The target is a STAS/SEC14 domain-containing protein from Bacillota, and the sequence used here may be a single domain of it. The site in question combines a helical surface with neighbouring loops, and presents a mixture of nonpolar, polar and basic side chains.

Target sequence: MVKYQGKNSNYQLNVDKVKKVFHAQASGFFSEEDGASFLKDYDAITKTFPSKDYALVIDAAELKPSSPAVANMLGTLLQRYMEVPFKSRFLVTQGNIVTISQFKRLGKEIPGWTESVQYVDNFDDALKGI

The binder is a nanobody (VHH) of 119 residues. Its three variable loops are called CDR1, CDR2 and CDR3, and its residues are numbered sequentially along the chain, not by an antibody scheme.

Starting nanobody: QVKLQESGGGLVQPGGSLRLSCASSVPVSNMVYMGWYRQAPGKQRELVAGIFDDGFTFYADSVKGRFTISRDDAKNTVFLQMNSLTTEDTAVYYCNAVSVSGGSAREYWGQGTQVTVSS

Predicted structure:
């Protein structure tokens, strides 16, 4: 498990080998430093397990709107979520329309995003779809 | 300190139109997101419409096709054009904004403006 606490943000990256879930949770207002740290930790941790057997669960219901620079980094991250060959992909939104809209806006530019990422209300709903 | 001031609320008949304004004490170009929320008596505050700094807009399903959010950087103002109003649109409407300065984000709310749709 990787944990990070920024000034106005936090994230956790967890590999559950029993459920075969990679859980990426992010909250708050990310700075550029926070975004760079996330990308580095994501790239490192996804090399440590057989991603083809794992579901990706993006838990971003509490992620706040980003500056333009951080939004570009989020777009890079969405591309990398598609480049790692996960078995399935879920986005946990908890019905947050601002969160849903931000990911739809950025995901439109990412090949395969709209077709493969399932938007769900909560983590338990993602687990049911695995 | 950022201040948001809503105006343009009032009493209107069903089928009528109103235009709400949210004036900002700082340039709206400093906002990464601005939105309108509403709260009817006895209900929770709900999103109505939002606009990101790149011009991307989004709406609650209940208002799609009837309401239009826009911003005018020269006037430091965000607008909500409300057409085809029904009694279900009766609420206090709040302006919301998120700005980023020096790597920190801050959220701001206006005091609200009443919209009443009644015969």
């Amino acid at each position: 498990m990787v944990k990070y606490q920024g000034k106005n943000s936090n994230y956790q990256l967890n590999v559950d080998k029993v459920k075969k879930v990679f859980h990426a949770q992010a909250s708050g207002f990310f700075s550029e430093e926070d975004g760079a740290s996330f990308l580095k930790d994501y790239d490192a941790i996804t090399k440590t397990f057989p991603s083809k057997d794992y579901a990706l669960v993006i838990d971003a219901a509490e992620l706040k709107p980003s500056s333009p620079a951080v939004a570009n980094m989020l777009g890079t991250l969405l591309q990398r979520y598609m480049e790692v060959p996960f078995k399935s992909r879920f986005l946990v939104t908890q019905g947050n329309i601002v969160t849903i809209s931000q990911f739809k806006r950025l995901g439109k530019e990412i090949p395969g995003w709209t077709e493969s990422v399932q938007y769900v209300d909560n983590f338990d709903d993602a687990l049911k779809g695995i | 300190q950022v201040k948001l001031q809503e105006s343009g609320g009032g009493l209107v008949q069903p089928g009528g139109s109103l235009r709400l304004s949210c004036a900002s004490s700082v340039p709206v170009s400093n906002m990464v997101y601005m939105g309108w929320y509403r709260q009817a008596p006895g209900k929770q505050r709900e999103l109505v419409a939002g606009i990101f700094d790149d011009g991307f807009t989004f709406y609650a399903d209940s208002v799609k096709g009837r309401f239009t959010i826009s911003r005018d950087d020269a006037k430091n103002t965000v607008f909500l054009q409300m057409n085809s109003l029904t009694t279900e649109d009766t609420a206090v409407y709040y302006c919301n904004a998120v700005s980023v300065s020096g790597g920190s984000a801050r959220e701001y709310w206006g005091q609200g403006t009443q919209v009443t749709v009644s015969s």

Every structure and every effect reported here comes from a computed prediction of the interface, not from measurement. Each round mutates the parent sequence, meaning the best design up to that point, and is judged against it. At the outset, the nanobody has no reliably predicted position on the target.

## Round 1: D54N and V98A

For the variant carrying D54N and V98A, the interface with the target is predicted to bind worse. The first mutation removes a negative charge from CDR2, and the second shrinks a nonpolar side chain in CDR3. Neither parent nor variant docks convincingly, so no particular contact accounts for the loss, and it cannot be divided between the mutations. Both are discarded.

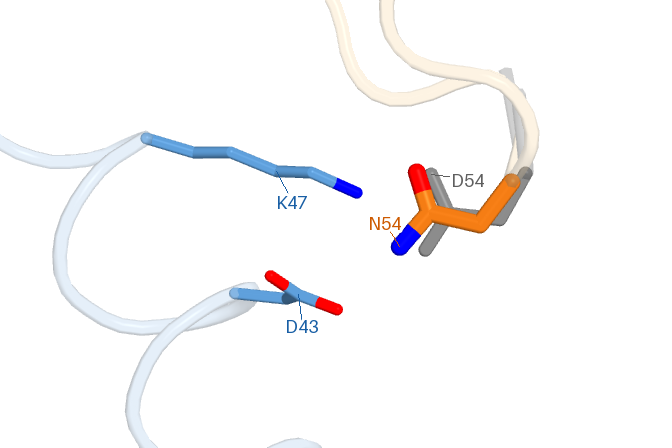
D54N near target Asp43 and Lys47, with the old binder laid onto the new pose; in the close-ups, the old side chain is gray, the new one orange and the target's residues blue. Only one of the repeated predictions is pictured each time, with dashes for its possible hydrogen bonds; the description keeps to bonds found in a majority of the models.

## Round 2: F58I and A105I

In the F58I and A105I variant, the binder's predicted hold on the target is weaker. An aromatic ring in CDR2 gives way to a branched aliphatic group, while a small CDR3 residue gains bulk. The placement of the nanobody remains uncertain, leaving no dependable contacts to interpret. The parent sequence stands.

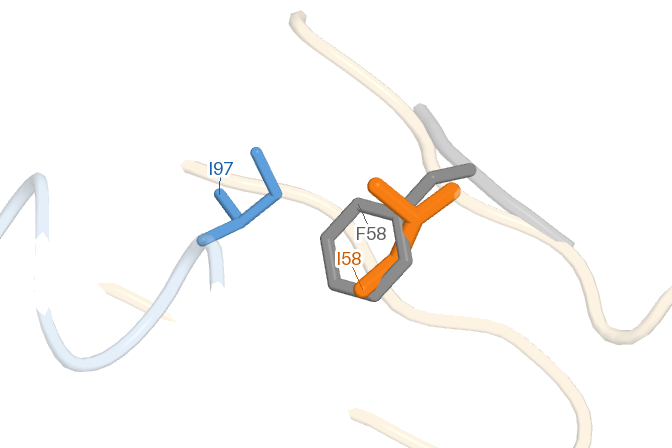
F58I beside target Ile97, with the old binder laid onto the new pose.

## Round 3: F52W and D54Y

With F52W and D54Y, the binder is expected to bind the target less avidly. Both mutations add aromatic bulk to CDR2, and the second also removes a carboxylate. No trustworthy arrangement of the complex emerges. The pair is dropped, although a joint loss does not show that each member is harmful.

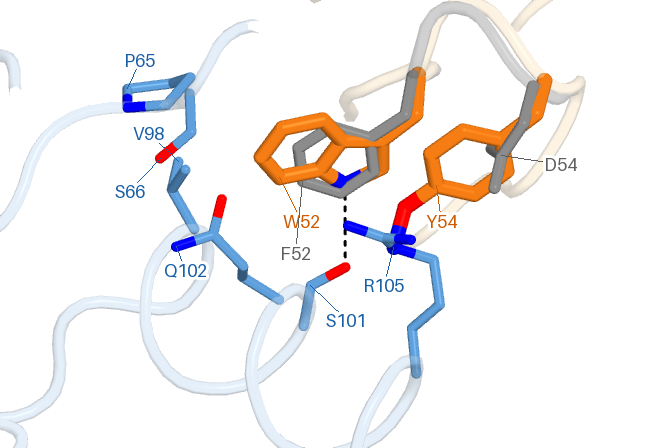
F52W and D54Y with target Pro65, Ser66, Val98, Ser101, Gln102 and Arg105.

## Round 4: S104K

The model estimates that S104K leaves binding about the same. A short hydroxyl side chain in CDR3 becomes long and positively charged, but the docking is as unsettled afterwards as before. The round says little about what this position prefers, and the binder keeps Ser104.

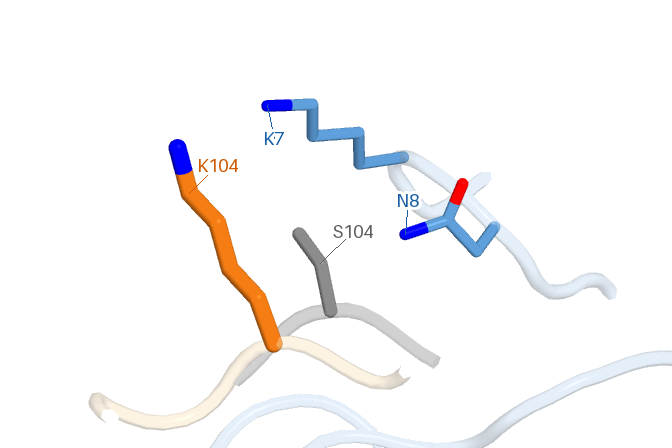
S104K with target Lys7 and Asn8.

## Round 5: Y33D

For Y33D, the computed change in binding is a decrease. The mutation replaces a broad aromatic ring in CDR1 with a small charged group that is costly to bury. Lost packing surface is a plausible cause, but neither sequence gives a structure certain enough to show it. Tyr33 stays in the binder.

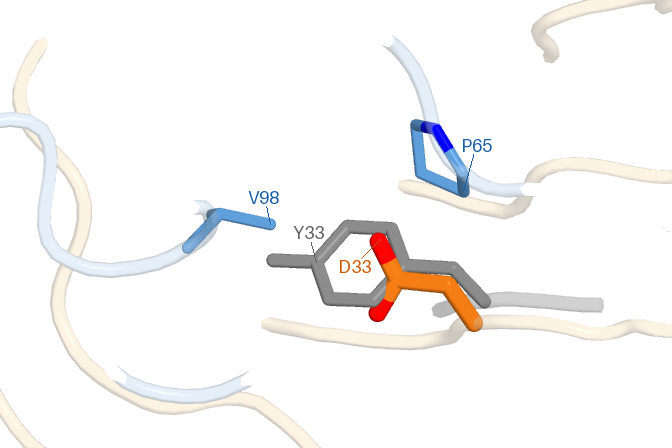
Y33D with target Pro65 and Val98.

## Round 6: F56Y

In this binder, F56Y is predicted to boost binding. The parent, with Phe56 in CDR2, has no settled position on the target, whereas the variant docks credibly, with its Tyr56 lying against target Arg105.

Tyrosine keeps the ring and adds a hydroxyl. An aromatic face can pair well with the flat, charged end of an arginine, and the hydroxyl may make the ring more comfortable on a polar, partly exposed surface. No hydrogen bond is identified for it, so this explanation is an inference. F56Y enters the parent sequence.

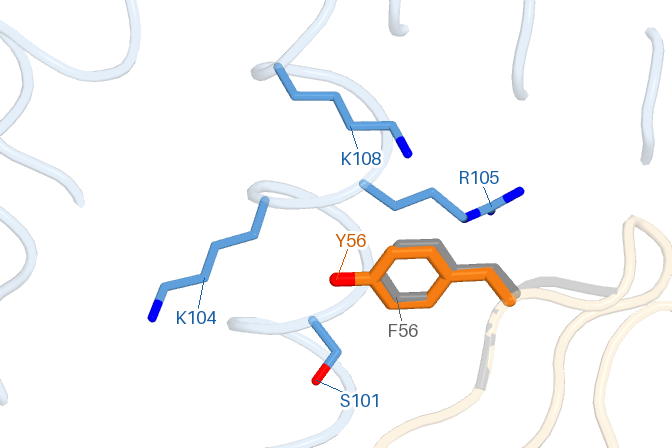
F56Y with target Ser101, Lys104, Arg105 and Lys108.

## Round 7: F52W and V98L

For the variant combining F52W and V98L, the modelled interface binds far better. In CDR2, the binder's Phe52 rests against target Pro65, Ser101, Gln102 and Arg105. Trp52 keeps the packing with Pro65, Gln102 and Arg105, reaches target Val98, and forms a hydrogen bond with Ser101. In CDR3, the binder's own Val98 touches target Phe29, while its replacement, Leu98, meets Pro65 instead.

The surroundings adjust as well. Binder Asp53 gains a salt bridge to target Arg105, binder Tyr56 extends its packing to target Lys104 and Lys108, and binder Val32 loses contact with target Ser66.

Tryptophan offers a wide nonpolar face and a hydrogen-bond donor, which seems apt for a patch of mixed character. The gain nevertheless belongs to the pair, since neither mutation is tested alone. F52W also appears in the loss of round 3, but with a different partner and parent. Both mutations are carried forward.

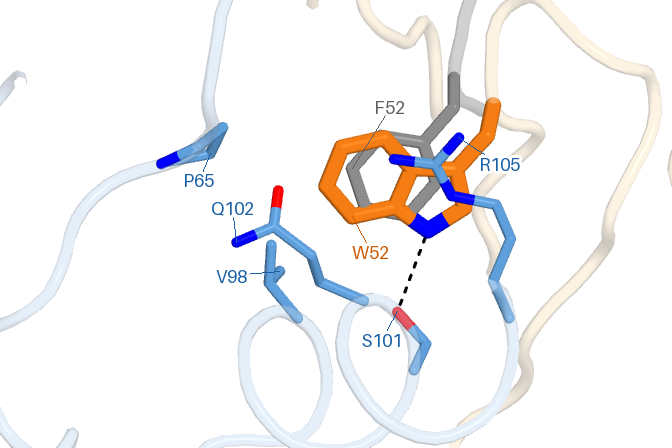
F52W with target Pro65, Val98, Ser101, Gln102 and Arg105.

## Round 8: D53Q

In the D53Q variant, the binder's computed hold on the target is stronger. Asp53 in CDR2 forms a salt bridge with target Arg105, whereas the neutral Gln53 only grazes target Pro68. Binder Tyr56 also loses its contact with target Ser101.

These contacts do not explain the improvement. One possibility is that the salt bridge is redundant, because the binder's neighbouring Asp54 can pair with the same arginine, and two adjacent carboxylates repel each other. D53Q joins the parent sequence.

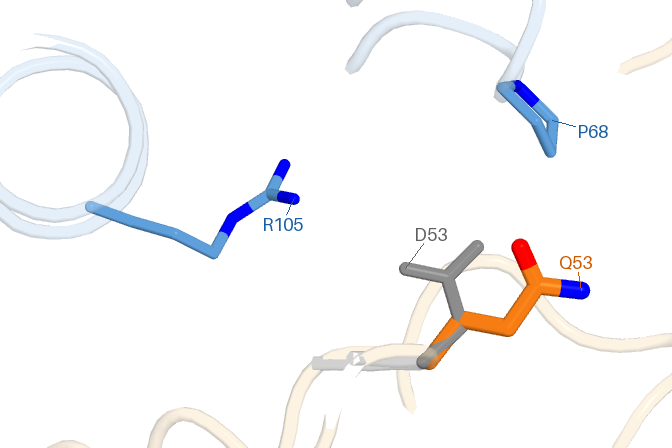
D53Q with target Pro68 and Arg105.

## Round 9: L98I

With L98I, the binder is predicted to bind the target much less avidly. Leu98 in CDR3 sits against target Pro65. Ile98 keeps that contact and adds target Phe29, but the nearby binder Val100 loses its packing with target Ser66.

The two side chains are isomers, so shape is the likely issue. Isoleucine branches next to the backbone, as the original valine does, and both touch Phe29 where leucine does not. That early branch may shift how the loop lies on the target. Leu98 is retained.

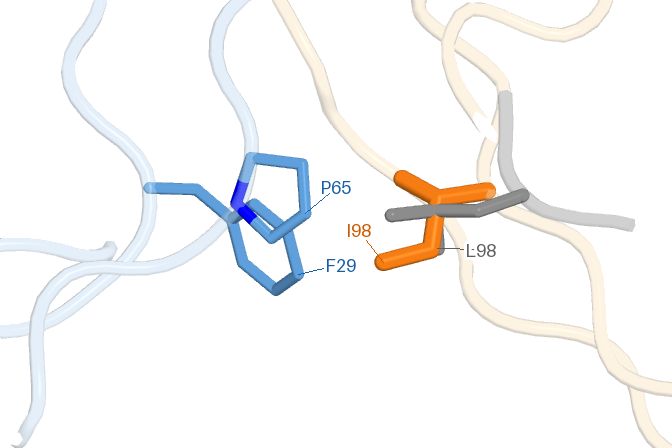
L98I with target Phe29 and Pro65.

## Round 10: V100A

The model estimates that V100A diminishes binding. Val100 in CDR3 nestles against target Phe29, Ser66 and Ser67, bringing separate target loops into contact with one side chain. Ala100 still meets Phe29 and Ser67 but no longer reaches Ser66. The smaller residue probably leaves this space underfilled, and the parent keeps its valine.

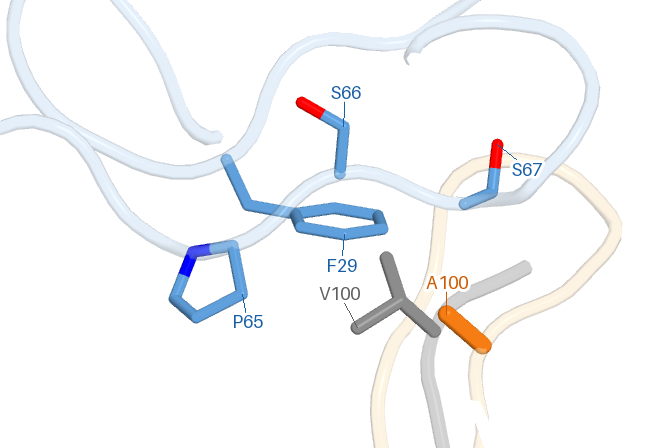
V100A with target Phe29, Pro65, Ser66 and Ser67.

## Round 11: F58G

For F58G, the predicted change in binding is a large decrease. Phe58 in CDR2 covers Ile97, Val98 and Ser101 on the target's helical surface. With glycine there, the nanobody no longer docks with any certainty. Removing the ring presumably uncovers a hydrophobic patch that helps to position the binder, and may loosen the backbone too. The mutation is not kept.

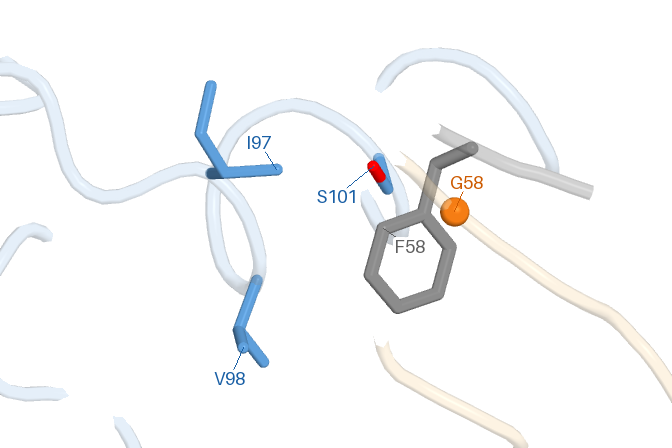
F58G with target Ile97, Val98 and Ser101.

## Round 12: G102Q

In this binder, G102Q does not appreciably alter predicted binding. Gly102 in CDR3 only brushes target Ser31, while the glutamine that replaces it makes a hydrogen bond to target Glu32. At the margin of an interface, such a bond may do little more than replace bonds to water, and it restricts a flexible side chain. The parent sequence is unchanged.

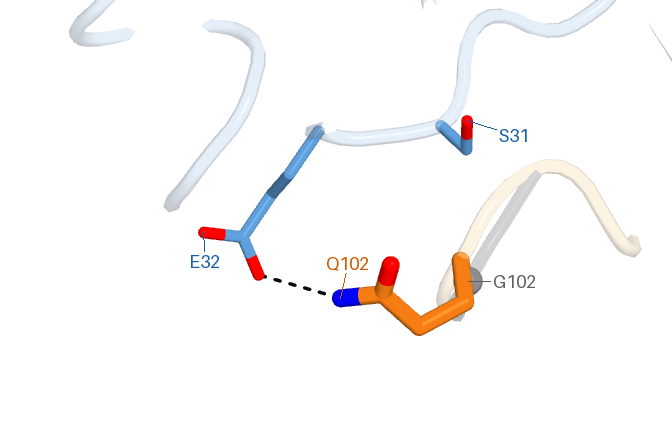
G102Q with target Ser31 and Glu32.

## Round 13: Y33N and V100A

For the variant with Y33N and V100A, the interface is computed to bind far worse. Tyr33 in CDR1 presses against target Pro65 and Val98, which the shorter Asn33 scarcely reaches. In CDR3, Ala100 again keeps target Phe29 and Ser67 but loses Ser66.

V100A alone gives a more moderate loss from the same parent in round 10, so Y33N appears to add to the damage. Together with Y33D in round 5, this suggests that a small polar side chain is a poor substitute for the ring over this nonpolar surface. Neither mutation is adopted.

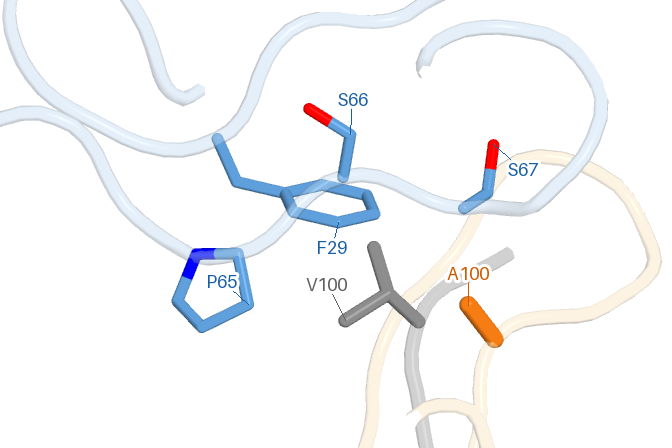
V100A with target Phe29, Pro65, Ser66 and Ser67.

## Round 14: D54Y

In the D54Y variant, the binder's expected hold on the target is much weaker. Asp54 in CDR2 both lies against target Arg105 and forms a salt bridge with it. With tyrosine in its place, no reliable complex is predicted.

Lost charge pairing is a likely cause, and the larger ring may also crowd the loop. The losses in rounds 1 and 3, which also remove Asp54, are consistent with this reading, although each involves a second mutation. Asp54 remains.

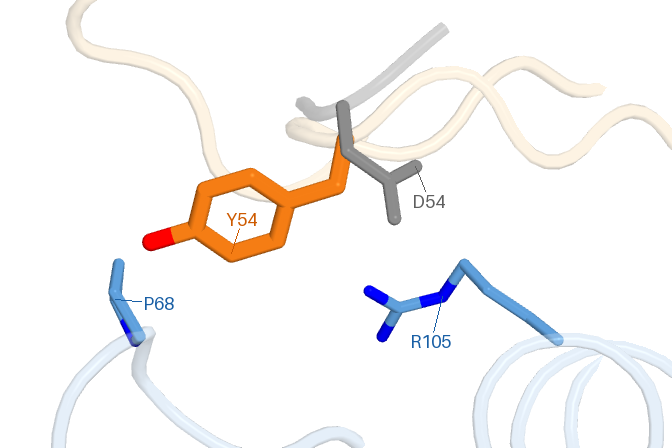
D54Y near target Pro68 and Arg105, with the variant laid onto the earlier design's pose.

## Round 15: G103D

With G103D, the binder is predicted to bind the target about as before. Gly103 in CDR3 makes a backbone hydrogen bond to target Asn8. Asp103 preserves it and adds packing against target Asn8, Phe29 and Ser31, but brings its negative charge close to target Asp34. The extra contact and the repulsion may roughly cancel. The parent keeps Gly103.

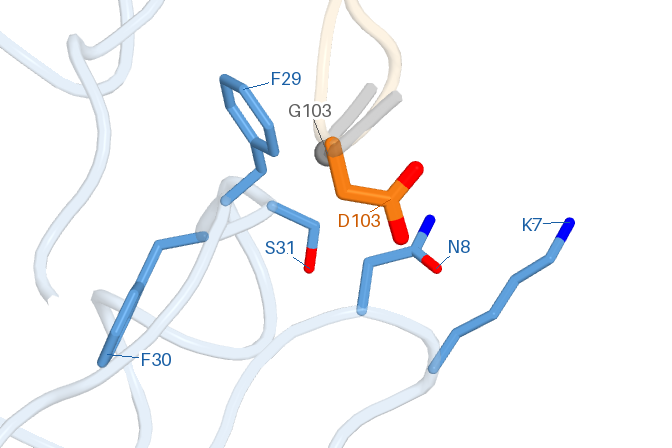
G103D with target Lys7, Asn8, Phe29, Phe30 and Ser31.

## Round 16: F58Y

The model estimates that F58Y greatly diminishes binding. Phe58 in CDR2 lies on target Ile97, Val98 and Ser101, whereas the tyrosine variant has no dependable placement. The added hydroxyl may clash, or be buried without a partner. Since glycine also fares badly here, the position seems to need a close nonpolar fit. The same substitution is favorable at binder position 56, where the surroundings are charged. Phe58 is retained.

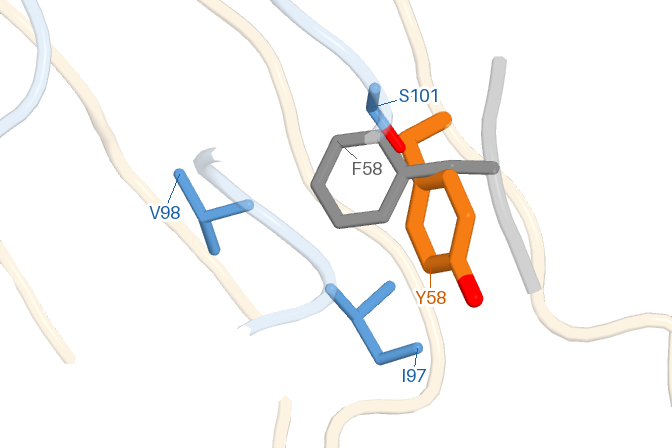
F58Y with target Ile97, Val98 and Ser101.

## What the target wants from a binder

The best design overall is the parent sequence established in round 8, carrying F52W, D53Q, F56Y and V98L. It is predicted to bind far better than the starting nanobody, and its interface is modelled with confidence.

Final nanobody: QVKLQESGGGLVQPGGSLRLSCASSVPVSNMVYMGWYRQAPGKQRELVAGIWQDGYTFYADSVKGRFTISRDDAKNTVFLQMNSLTTEDTAVYYCNALSVSGGSAREYWGQGTQVTVSS

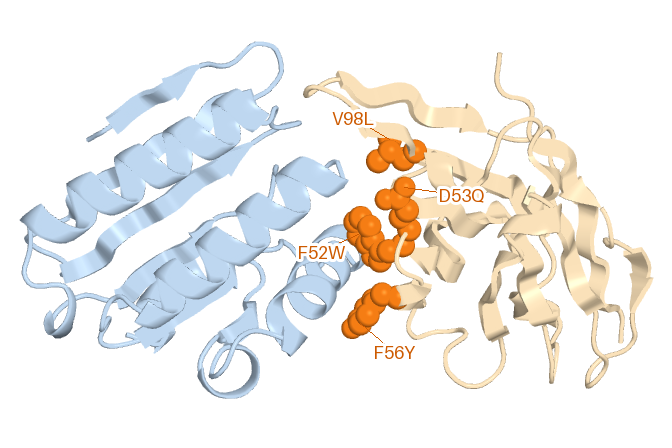
The whole final complex, with the target in pale blue, the binder in pale orange and the side chains that differ from the start as orange spheres.

The predictions favor aromatic cover for the nonpolar surface formed by target Pro65, Ile97 and Val98. The binder supplies Tyr33, Trp52 and Phe58, supported by framework Leu47 against target Ile97. Trp52 also hydrogen-bonds to target Ser101, although its benefit is seen only together with Leu98. For the basic patch of target Lys104, Arg105 and Lys108, the favored arrangement is a tyrosine at binder position 56 and an aspartate at 54 to pair with the arginine. Neutral glutamine is preferred to a second aspartate at 53.

Against the target's loops, the predictions favor well-fitted aliphatic side chains in CDR3, with Leu98 on target Pro65 and Val100 on target Phe29, Ser66 and Ser67. Binder Ala105 also touches Phe29, and the backbone of binder Gly103 bonds to target Asn8. The polar side chains tried at binder positions 102 and 103 add contacts without a clear predicted gain.

The computed results argue against small polar residues at binder position 33, replacing the carboxylate at 54, removing or hydroxylating the ring at 58, isoleucine in place of leucine at 98, and shrinking the valine at 100.